# Redesigning a helical minibinder against a DUF86 domain protein

## The starting design

The target is a DUF86 domain-containing protein from Bacteroidia, and the sequence shown may be one domain of it.

Target sequence: MFDTELALDTLSQIKDTLSMIMARTSHIHKVDDFYMNESGMILLDSVCMKLVAVGEAIKNLDKITNKELLLKYPAVNWKDIKGMRDIIVHHYFDIDASVILYSLQKEVPDLYSTICVMLRDLSR

The binder is a minibinder of 67 residues. Its first helix is followed by a long run of acidic residues, then by a second helix and a loop.

Starting binder sequence: QSEEFSELLRAAFQKLIKFLRATDDDDDDDDDEEANEINNLFFQFANSPDGIAHIERFLERLSAILQ

The structures are computed, and so are the outcomes: each effect reported here reflects how a structure prediction model rates the interface, and nothing was measured in a laboratory.

The starting design had no reliable placement on the target. The model did not settle on one way of docking it, so no contact could be assigned to any of its side chains. Until a design docks dependably, an outcome can be reported but not traced to particular contacts.

## Ser6→Gly + Phe45→Met + Asn47→Pro

This design changed one residue in the binder's first helix, Ser6→Gly, and two in its second, Phe45→Met and Asn47→Pro. It came out behind the starting design in the prediction, so the starting design remained the current lead. Neither version docked reliably, so contacts cannot explain the drop. Proline tends to disrupt helices, which may have hurt at position 47, but the three swaps were not separated.

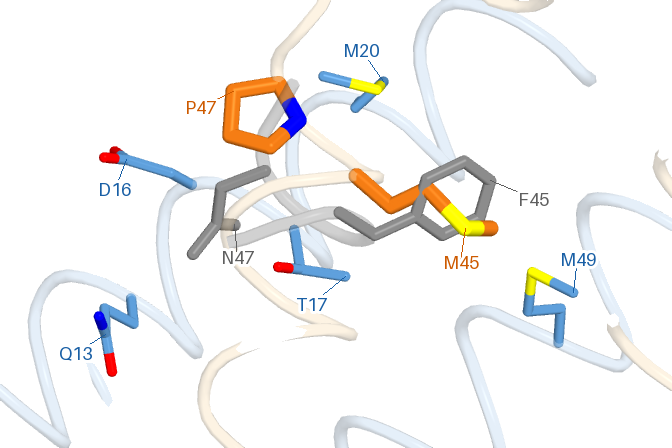
Asn47→Pro and Phe45→Met near the target's Gln13, Asp16, Thr17, Met20 and Met49, with the old side chains gray, the new ones orange and the target's residues blue. Only one of the repeated predictions is pictured each time, with dashes for its possible hydrogen bonds; the description keeps to bonds found in a majority of the models.

## Phe13→Tyr + Leu20→Arg

Both swaps fell in the first helix: Phe13→Tyr added a hydroxyl to an aromatic ring, and Leu20→Arg replaced a greasy side chain with a charged one. Together they were predicted to diminish binding, and the current lead was kept. The docking was still too uncertain to say what either residue touched. The new charge at position 20 is a plausible culprit, though this design alone cannot separate it from the change at 13.

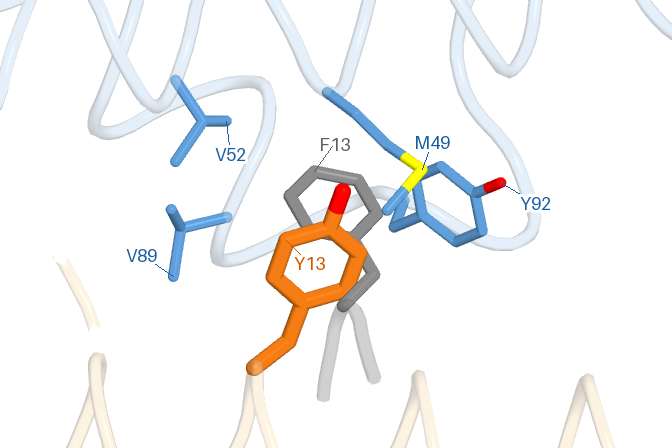
Phe13→Tyr, with the old binder laid onto the new pose, near the target's Met49, Val52, Val89 and Tyr92.

## Leu9→Phe

Here a single swap in the first helix exchanged one greasy side chain for a larger, aromatic one. Predicted binding was essentially unchanged, and the current lead stayed in place. With no dependable docking before or after, the most that can be said is that both side chains are hydrophobic, which may be why the exchange cost nothing.

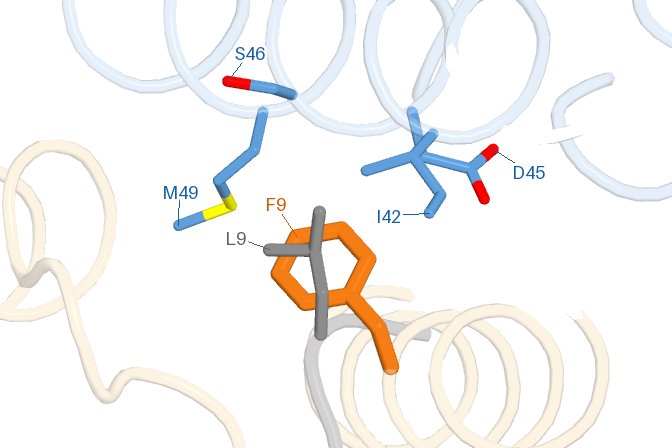
Leu9→Phe near the target's Ile42, Asp45, Ser46 and Met49.

## Gln1→Met + Arg21→Tyr + Ser48→Asp

These swaps were spread along the binder: Gln1→Met at the very start of the chain, Arg21→Tyr late in the first helix and Ser48→Asp near the end of the second. The combination was predicted to be harmful, and it was not carried forward. Arg21 lost its positive charge and position 48 gained a negative one, so the electrostatics may have shifted unfavorably. No contacts were available to test that idea or to single out one swap.

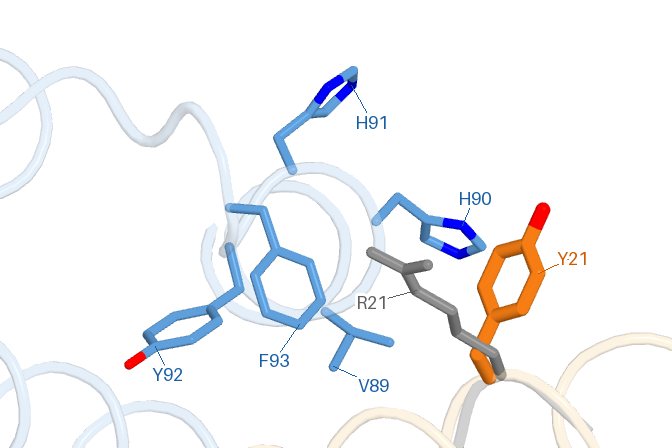
Arg21→Tyr near the target's Val89, His90, His91, Tyr92 and Phe93.

## Arg10→Trp + Ile17→Phe + Asp24→Lys

All three changes lay in the first helix. Arg10→Trp removed a positive charge, Ile17→Phe introduced an aromatic ring, and Asp24→Lys reversed a charge. Predicted binding was reduced, leaving the current lead as it was. Two of the three swaps altered charge, which may have mattered, but the docking was again unreliable and the blame cannot be divided.

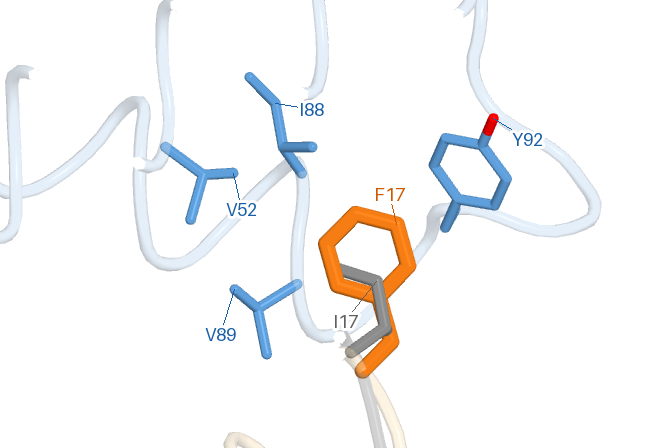
Ile17→Phe near the target's Val52, Ile88, Val89 and Tyr92.

## Phe13→Tyr

This design tested the position 13 swap on its own, without the arginine at position 20. It was predicted to be harmless, neither better nor worse than the current lead, which was retained. Tyrosine keeps the aromatic ring of phenylalanine, so the similarity is unsurprising. The result also shifts suspicion for the earlier paired design toward Leu20→Arg, although the contacts remained unresolved.

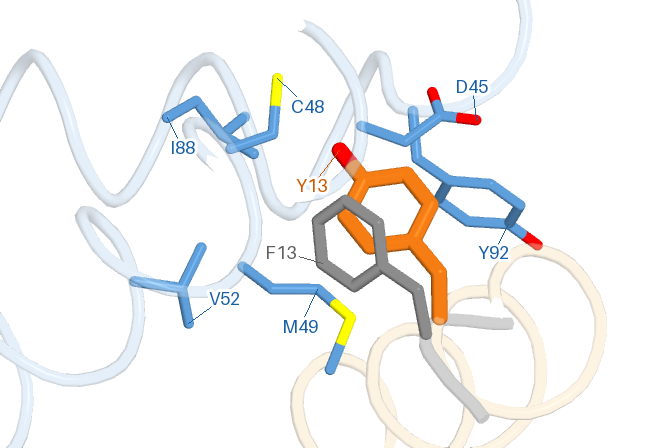
Phe13→Tyr near the target's Asp45, Cys48, Met49, Val52, Ile88 and Tyr92.

## Ile17→Leu + Asn39→Met

One swap fell in each helix: Ile17→Leu in the first, Asn39→Met in the second. The pair came out ahead in the prediction and became the current lead. It also docked reliably, where its predecessor had not. Leu17 lay against the target's Val89 and Tyr92, while Met39 rested on the target's Glu56. Greasy contact of this kind probably helped the binder settle, but the two swaps arrived together and neither can claim the gain.

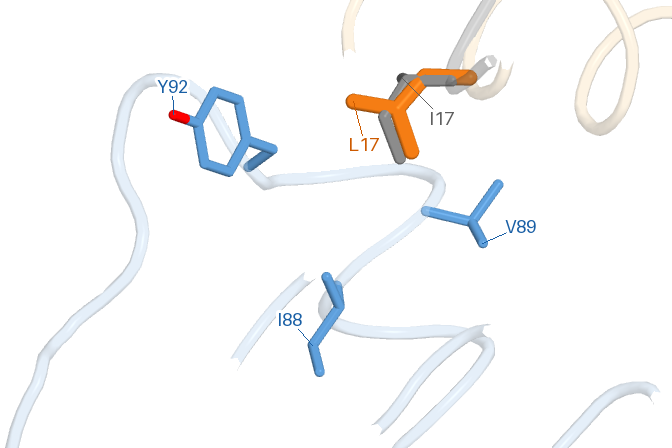
Ile17→Leu near the target's Ile88, Val89 and Tyr92.

## Ser2→Glu + Phe13→Leu + Ala46→Val

Two swaps were in the first helix, Ser2→Glu and Phe13→Leu, and one in the second, Ala46→Val. The combination was predicted to boost binding and replaced the current lead.

Ser2 had only brushed the target's Glu38 and Ile42. Glu2 made fuller contact with both and with Ser39, and its side chain hydrogen-bonded to the backbone of Ser39. Leu13 gave up Phe13's contacts with Cys48, Val52 and Ile88, but kept Met49 and Tyr92 and added Asp45. Val46 turned Ala46's light touch into firmer packing against the target's Ala53. Elsewhere, the binder's Leu9 gained contact with Ile42. The added contacts at both ends of the interface probably outweighed those lost at 13, but the swaps were not tested apart.

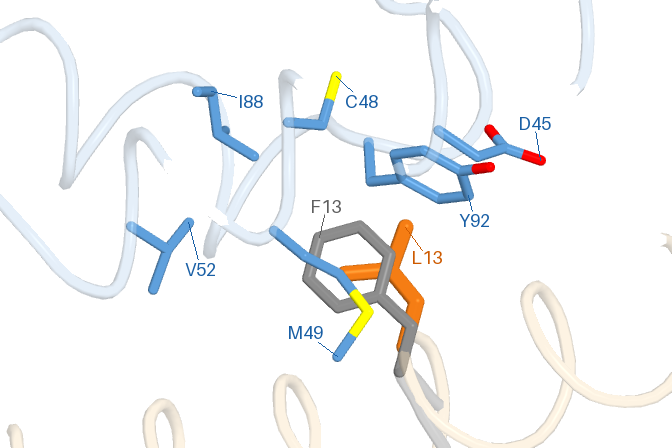
Phe13→Leu near the target's Asp45, Cys48, Met49, Val52, Ile88 and Tyr92.

## Leu20→Tyr

This single swap put a bulkier, partly polar ring late in the first helix. It was predicted to be severely harmful, and the current lead was untouched. Leu20 had been packed against the target's Val89; with Tyr20, the reliable docking disappeared altogether. A compact, purely greasy side chain seems to suit this spot beside a valine, which also fits the poor showing of the earlier design that carried arginine here.

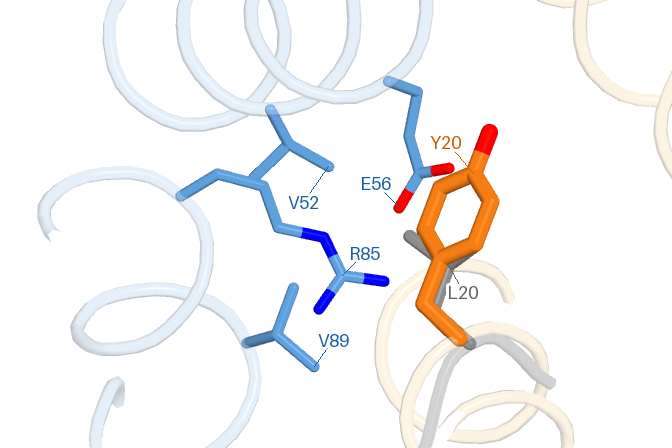
Leu20→Tyr near the target's Val52, Glu56, Arg85 and Val89.

## Ser6→Gly

Here the serine in the first helix was stripped back to glycine, this time alone. Predicted binding improved, and the design became the current lead.

The local contacts would not have suggested it. Ser6 had hydrogen-bonded to the target's Glu38 and packed on Ile42, whereas Gly6 only grazed Ile42. Elsewhere, Glu2 gained a hydrogen bond to Ser39, and Leu9 exchanged its contact with Ile42 for one with Met49. Removing the small side chain may have let the helix settle slightly differently, but the contacts do not fully account for the gain.

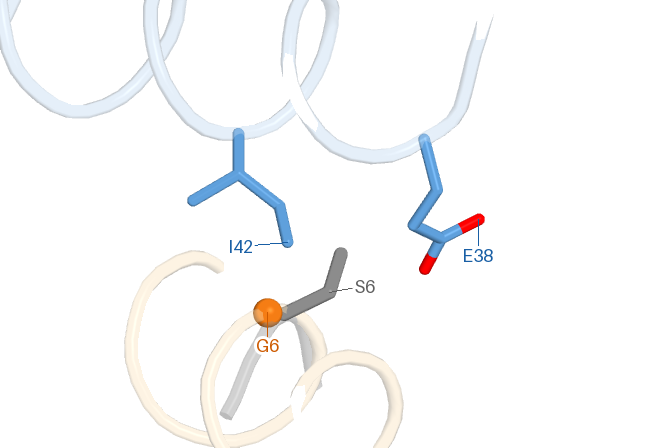
Ser6→Gly near the target's Glu38 and Ile42.

## Ala12→Trp + Asn47→Leu

This design placed a large aromatic residue in the first helix and a greasy one near the end of the second. It fell far behind in the prediction, and the current lead held.

Trp12 packed on the target's Met49, which Ala12 had only skimmed. Leu47 packed on Gln13 and Thr17, but the hydrogen bond from Asn47 to Thr17 was gone. Losing that polar partner may have hurt, yet it hardly explains so large a fall, and the contacts do not show which swap did more damage.

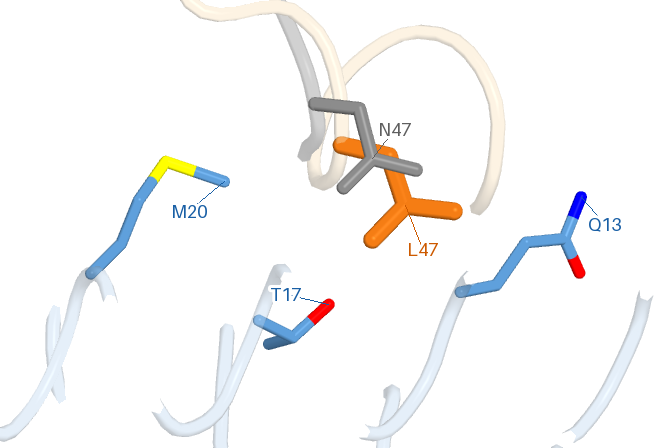
Asn47→Leu near the target's Gln13, Thr17 and Met20.

## Leu9→Gly + Leu13→Glu + Leu17→Thr

Three leucines along the first helix were replaced at once, by glycine, glutamate and threonine. Predicted binding was drastically reduced, and the design was set aside.

In the current lead, Leu9 packed on the target's Asp45, Ser46 and Met49; Leu13 on Asp45, Met49 and Tyr92; and Leu17 on Val89 and Tyr92. After the swaps, the binder no longer docked reliably and none of these contacts could be assigned. The likeliest reason is the loss of a continuous greasy strip, though the share owed to each leucine is unknown.

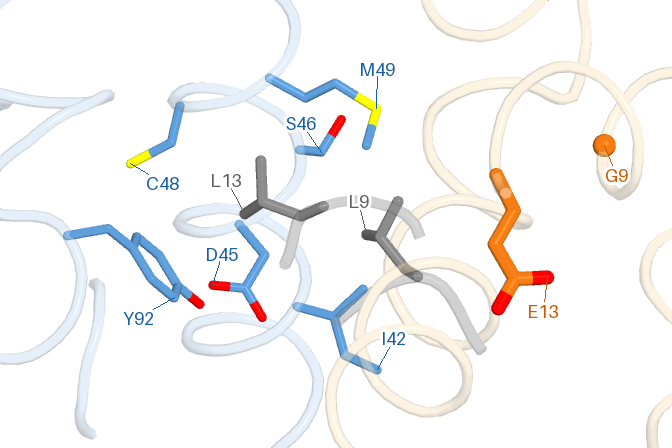
Leu13→Glu and Leu9→Gly, with the variant laid onto the earlier design's pose, near the target's Ile42, Asp45, Ser46, Cys48, Met49 and Tyr92.

## Asp24→Tyr

This swap exchanged an acidic residue at the end of the first helix for an aromatic one. It was predicted to be harmful, so Asp24 stayed in the current lead.

Asp24 had formed a salt bridge with the target's Arg85 and both hydrogen-bonded to and packed on His90, despite sitting close to the like-charged Asp86. Tyr24 still packed on Arg85 and His90 and gained a hydrogen bond to Asp86, but it had no charge to pair with the arginine. That lost salt bridge probably cost more than the relief from Asp86 returned.

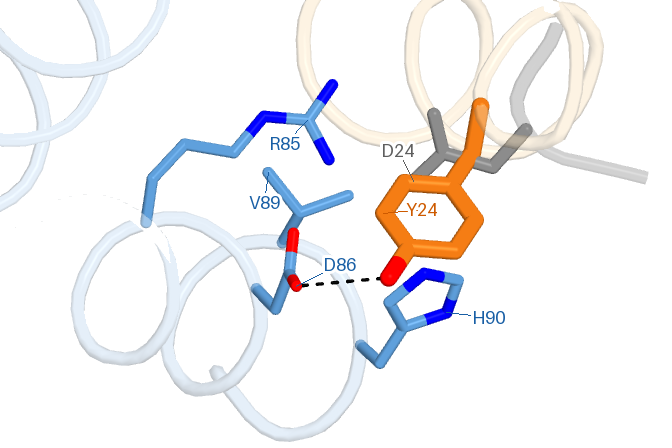
Asp24→Tyr near the target's Arg85, Asp86, Val89 and His90.

## Pro49→Gly

The change here was in the loop after the second helix, where rigid proline gave way to flexible glycine. The design came out ahead in the prediction and became the current lead.

Pro49 had made no lasting contact with the target. Gly49 formed a hydrogen bond through its own backbone to the target's Arg24. Nearby, the binder's Asp50 gained a hydrogen bond to the target's Ser46 and a salt bridge with its Lys50, and Val46 gained packing on Thr17. The extra freedom of glycine probably let the loop settle closer to these polar partners.

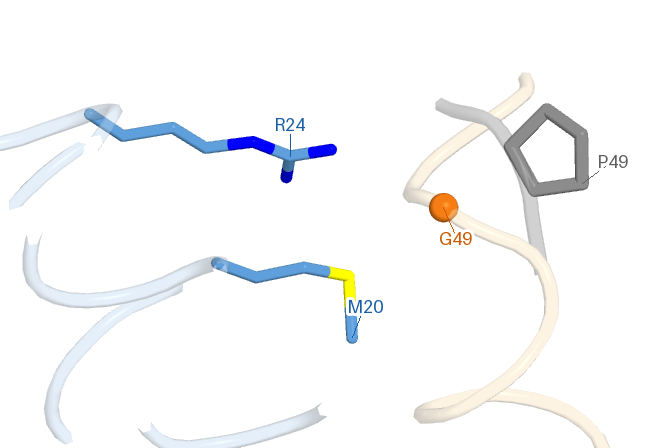
Pro49→Gly near the target's Met20 and Arg24.

## Lys18→Glu

This swap reversed a charge in the first helix. It was predicted to be strongly harmful, and the current lead was kept.

Neither Lys18 nor Glu18 made a lasting contact with the target. The visible losses were in the loop: Gly49's backbone hydrogen bond to Arg24, and Asp50's links to Ser46 and Lys50. The charge reversal may have acted indirectly, but the contacts do not show how.

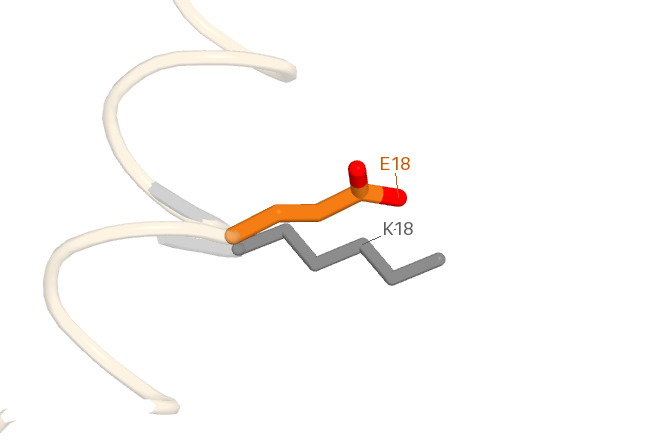
Lys18→Glu in the binder's first helix, with no target residue close enough to be drawn.

## Ile38→Val

A slightly smaller greasy residue was placed in the second helix. Predicted binding was reduced, and Ile38 was retained.

Position 38 did not reach the target with either side chain. Even so, Val46 lost its packing on Thr17, Gly49 its backbone hydrogen bond to Arg24, and Asp50 its hydrogen bond to Ser46. The smaller side chain may have loosened the binder's own packing, with the effect felt at the interface.

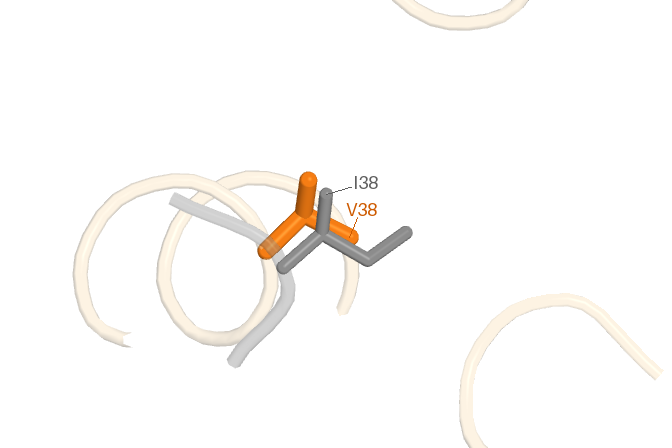
Ile38→Val in the binder's second helix, with no target residue close enough to be drawn.

## Leu16→Ala

This swap cut a large greasy side chain in the first helix down to a methyl group. It fell far behind in the prediction and was not carried forward.

Residue 16 made no lasting contact with the target before or after. Elsewhere, contacts were reshuffled: Leu17 gained Val52, Leu20 gained Glu56 and Val46 gained Lys50, while Leu9 lost Met49, Phe42 lost Val52 and Phe43 lost Glu56. Leu16 probably helps hold the binder's own shape, so shrinking it may have shifted the residues that do touch the target.

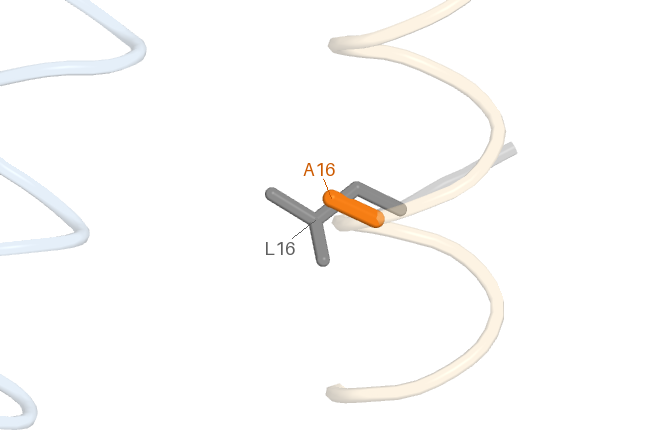
Leu16→Ala in the binder's first helix, with no target residue close enough to be drawn.

## The best design overall

The Pro49→Gly design finished as the overall best, with predicted binding far better than that of the starting design. It carries Ser2→Glu, Ser6→Gly, Phe13→Leu, Ile17→Leu, Asn39→Met, Ala46→Val and Pro49→Gly.

Final binder sequence: QEEEFGELLRAALQKLLKFLRATDDDDDDDDDEEANEIMNLFFQFVNSGDGIAHIERFLERLSAILQ

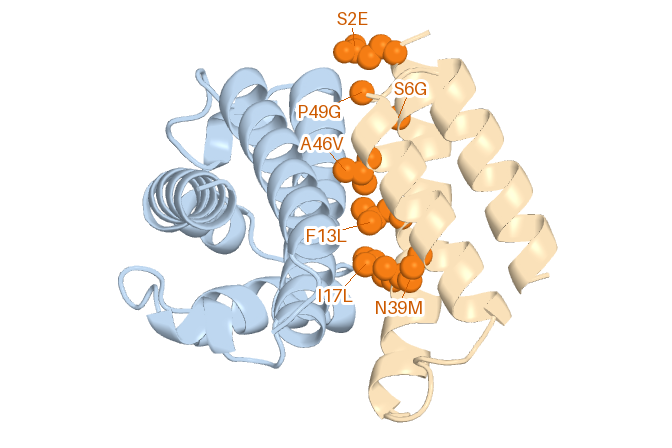
The whole final complex, with the target pale blue, the binder pale orange and the side chains that differ from the start shown as orange spheres.

## What this target wants from a binder

The predictions favor a greasy strip along the first helix, with charged residues around it. Leucines at 9, 13, 17 and 20 cover the target's Met49, Tyr92 and Val89. Position 20 gives the clearest lesson: keep leucine and avoid tyrosine, and probably arginine too. Leucine at 13 and 17 appeared only in winning combinations, so its separate value is unproven. Phenylalanine at 9 and tyrosine at 13 made no difference when tried alone, but before the docking was reliable.

Around that strip, charge should match its partner. Asp24 is best kept acidic to face the target's Arg85. Arg10 pairs with Asp45, and Arg21 hydrogen-bonds to the backbone of Val89; replacing either coincided with a poorer prediction, though always alongside other swaps. Glu2 reaches Ser39, and glycine at 6 is favored for reasons the contacts leave partly open.

From the second helix, Phe42, Phe43 and Val46 supply greasy contact around the target's Ala53, with Met39 against Glu56. Asn47 is safer left alone, since both proline and leucine there belonged to losing combinations. In the loop, glycine at 49 is favored over proline, alongside an acidic Asp50 that can pair with the target's Arg24 and Lys50.

Finally, residues that never touch the target still deserve care. The predictions favor keeping Leu16, Lys18 and Ile38, because changing any of them weakened the predicted interface from a distance.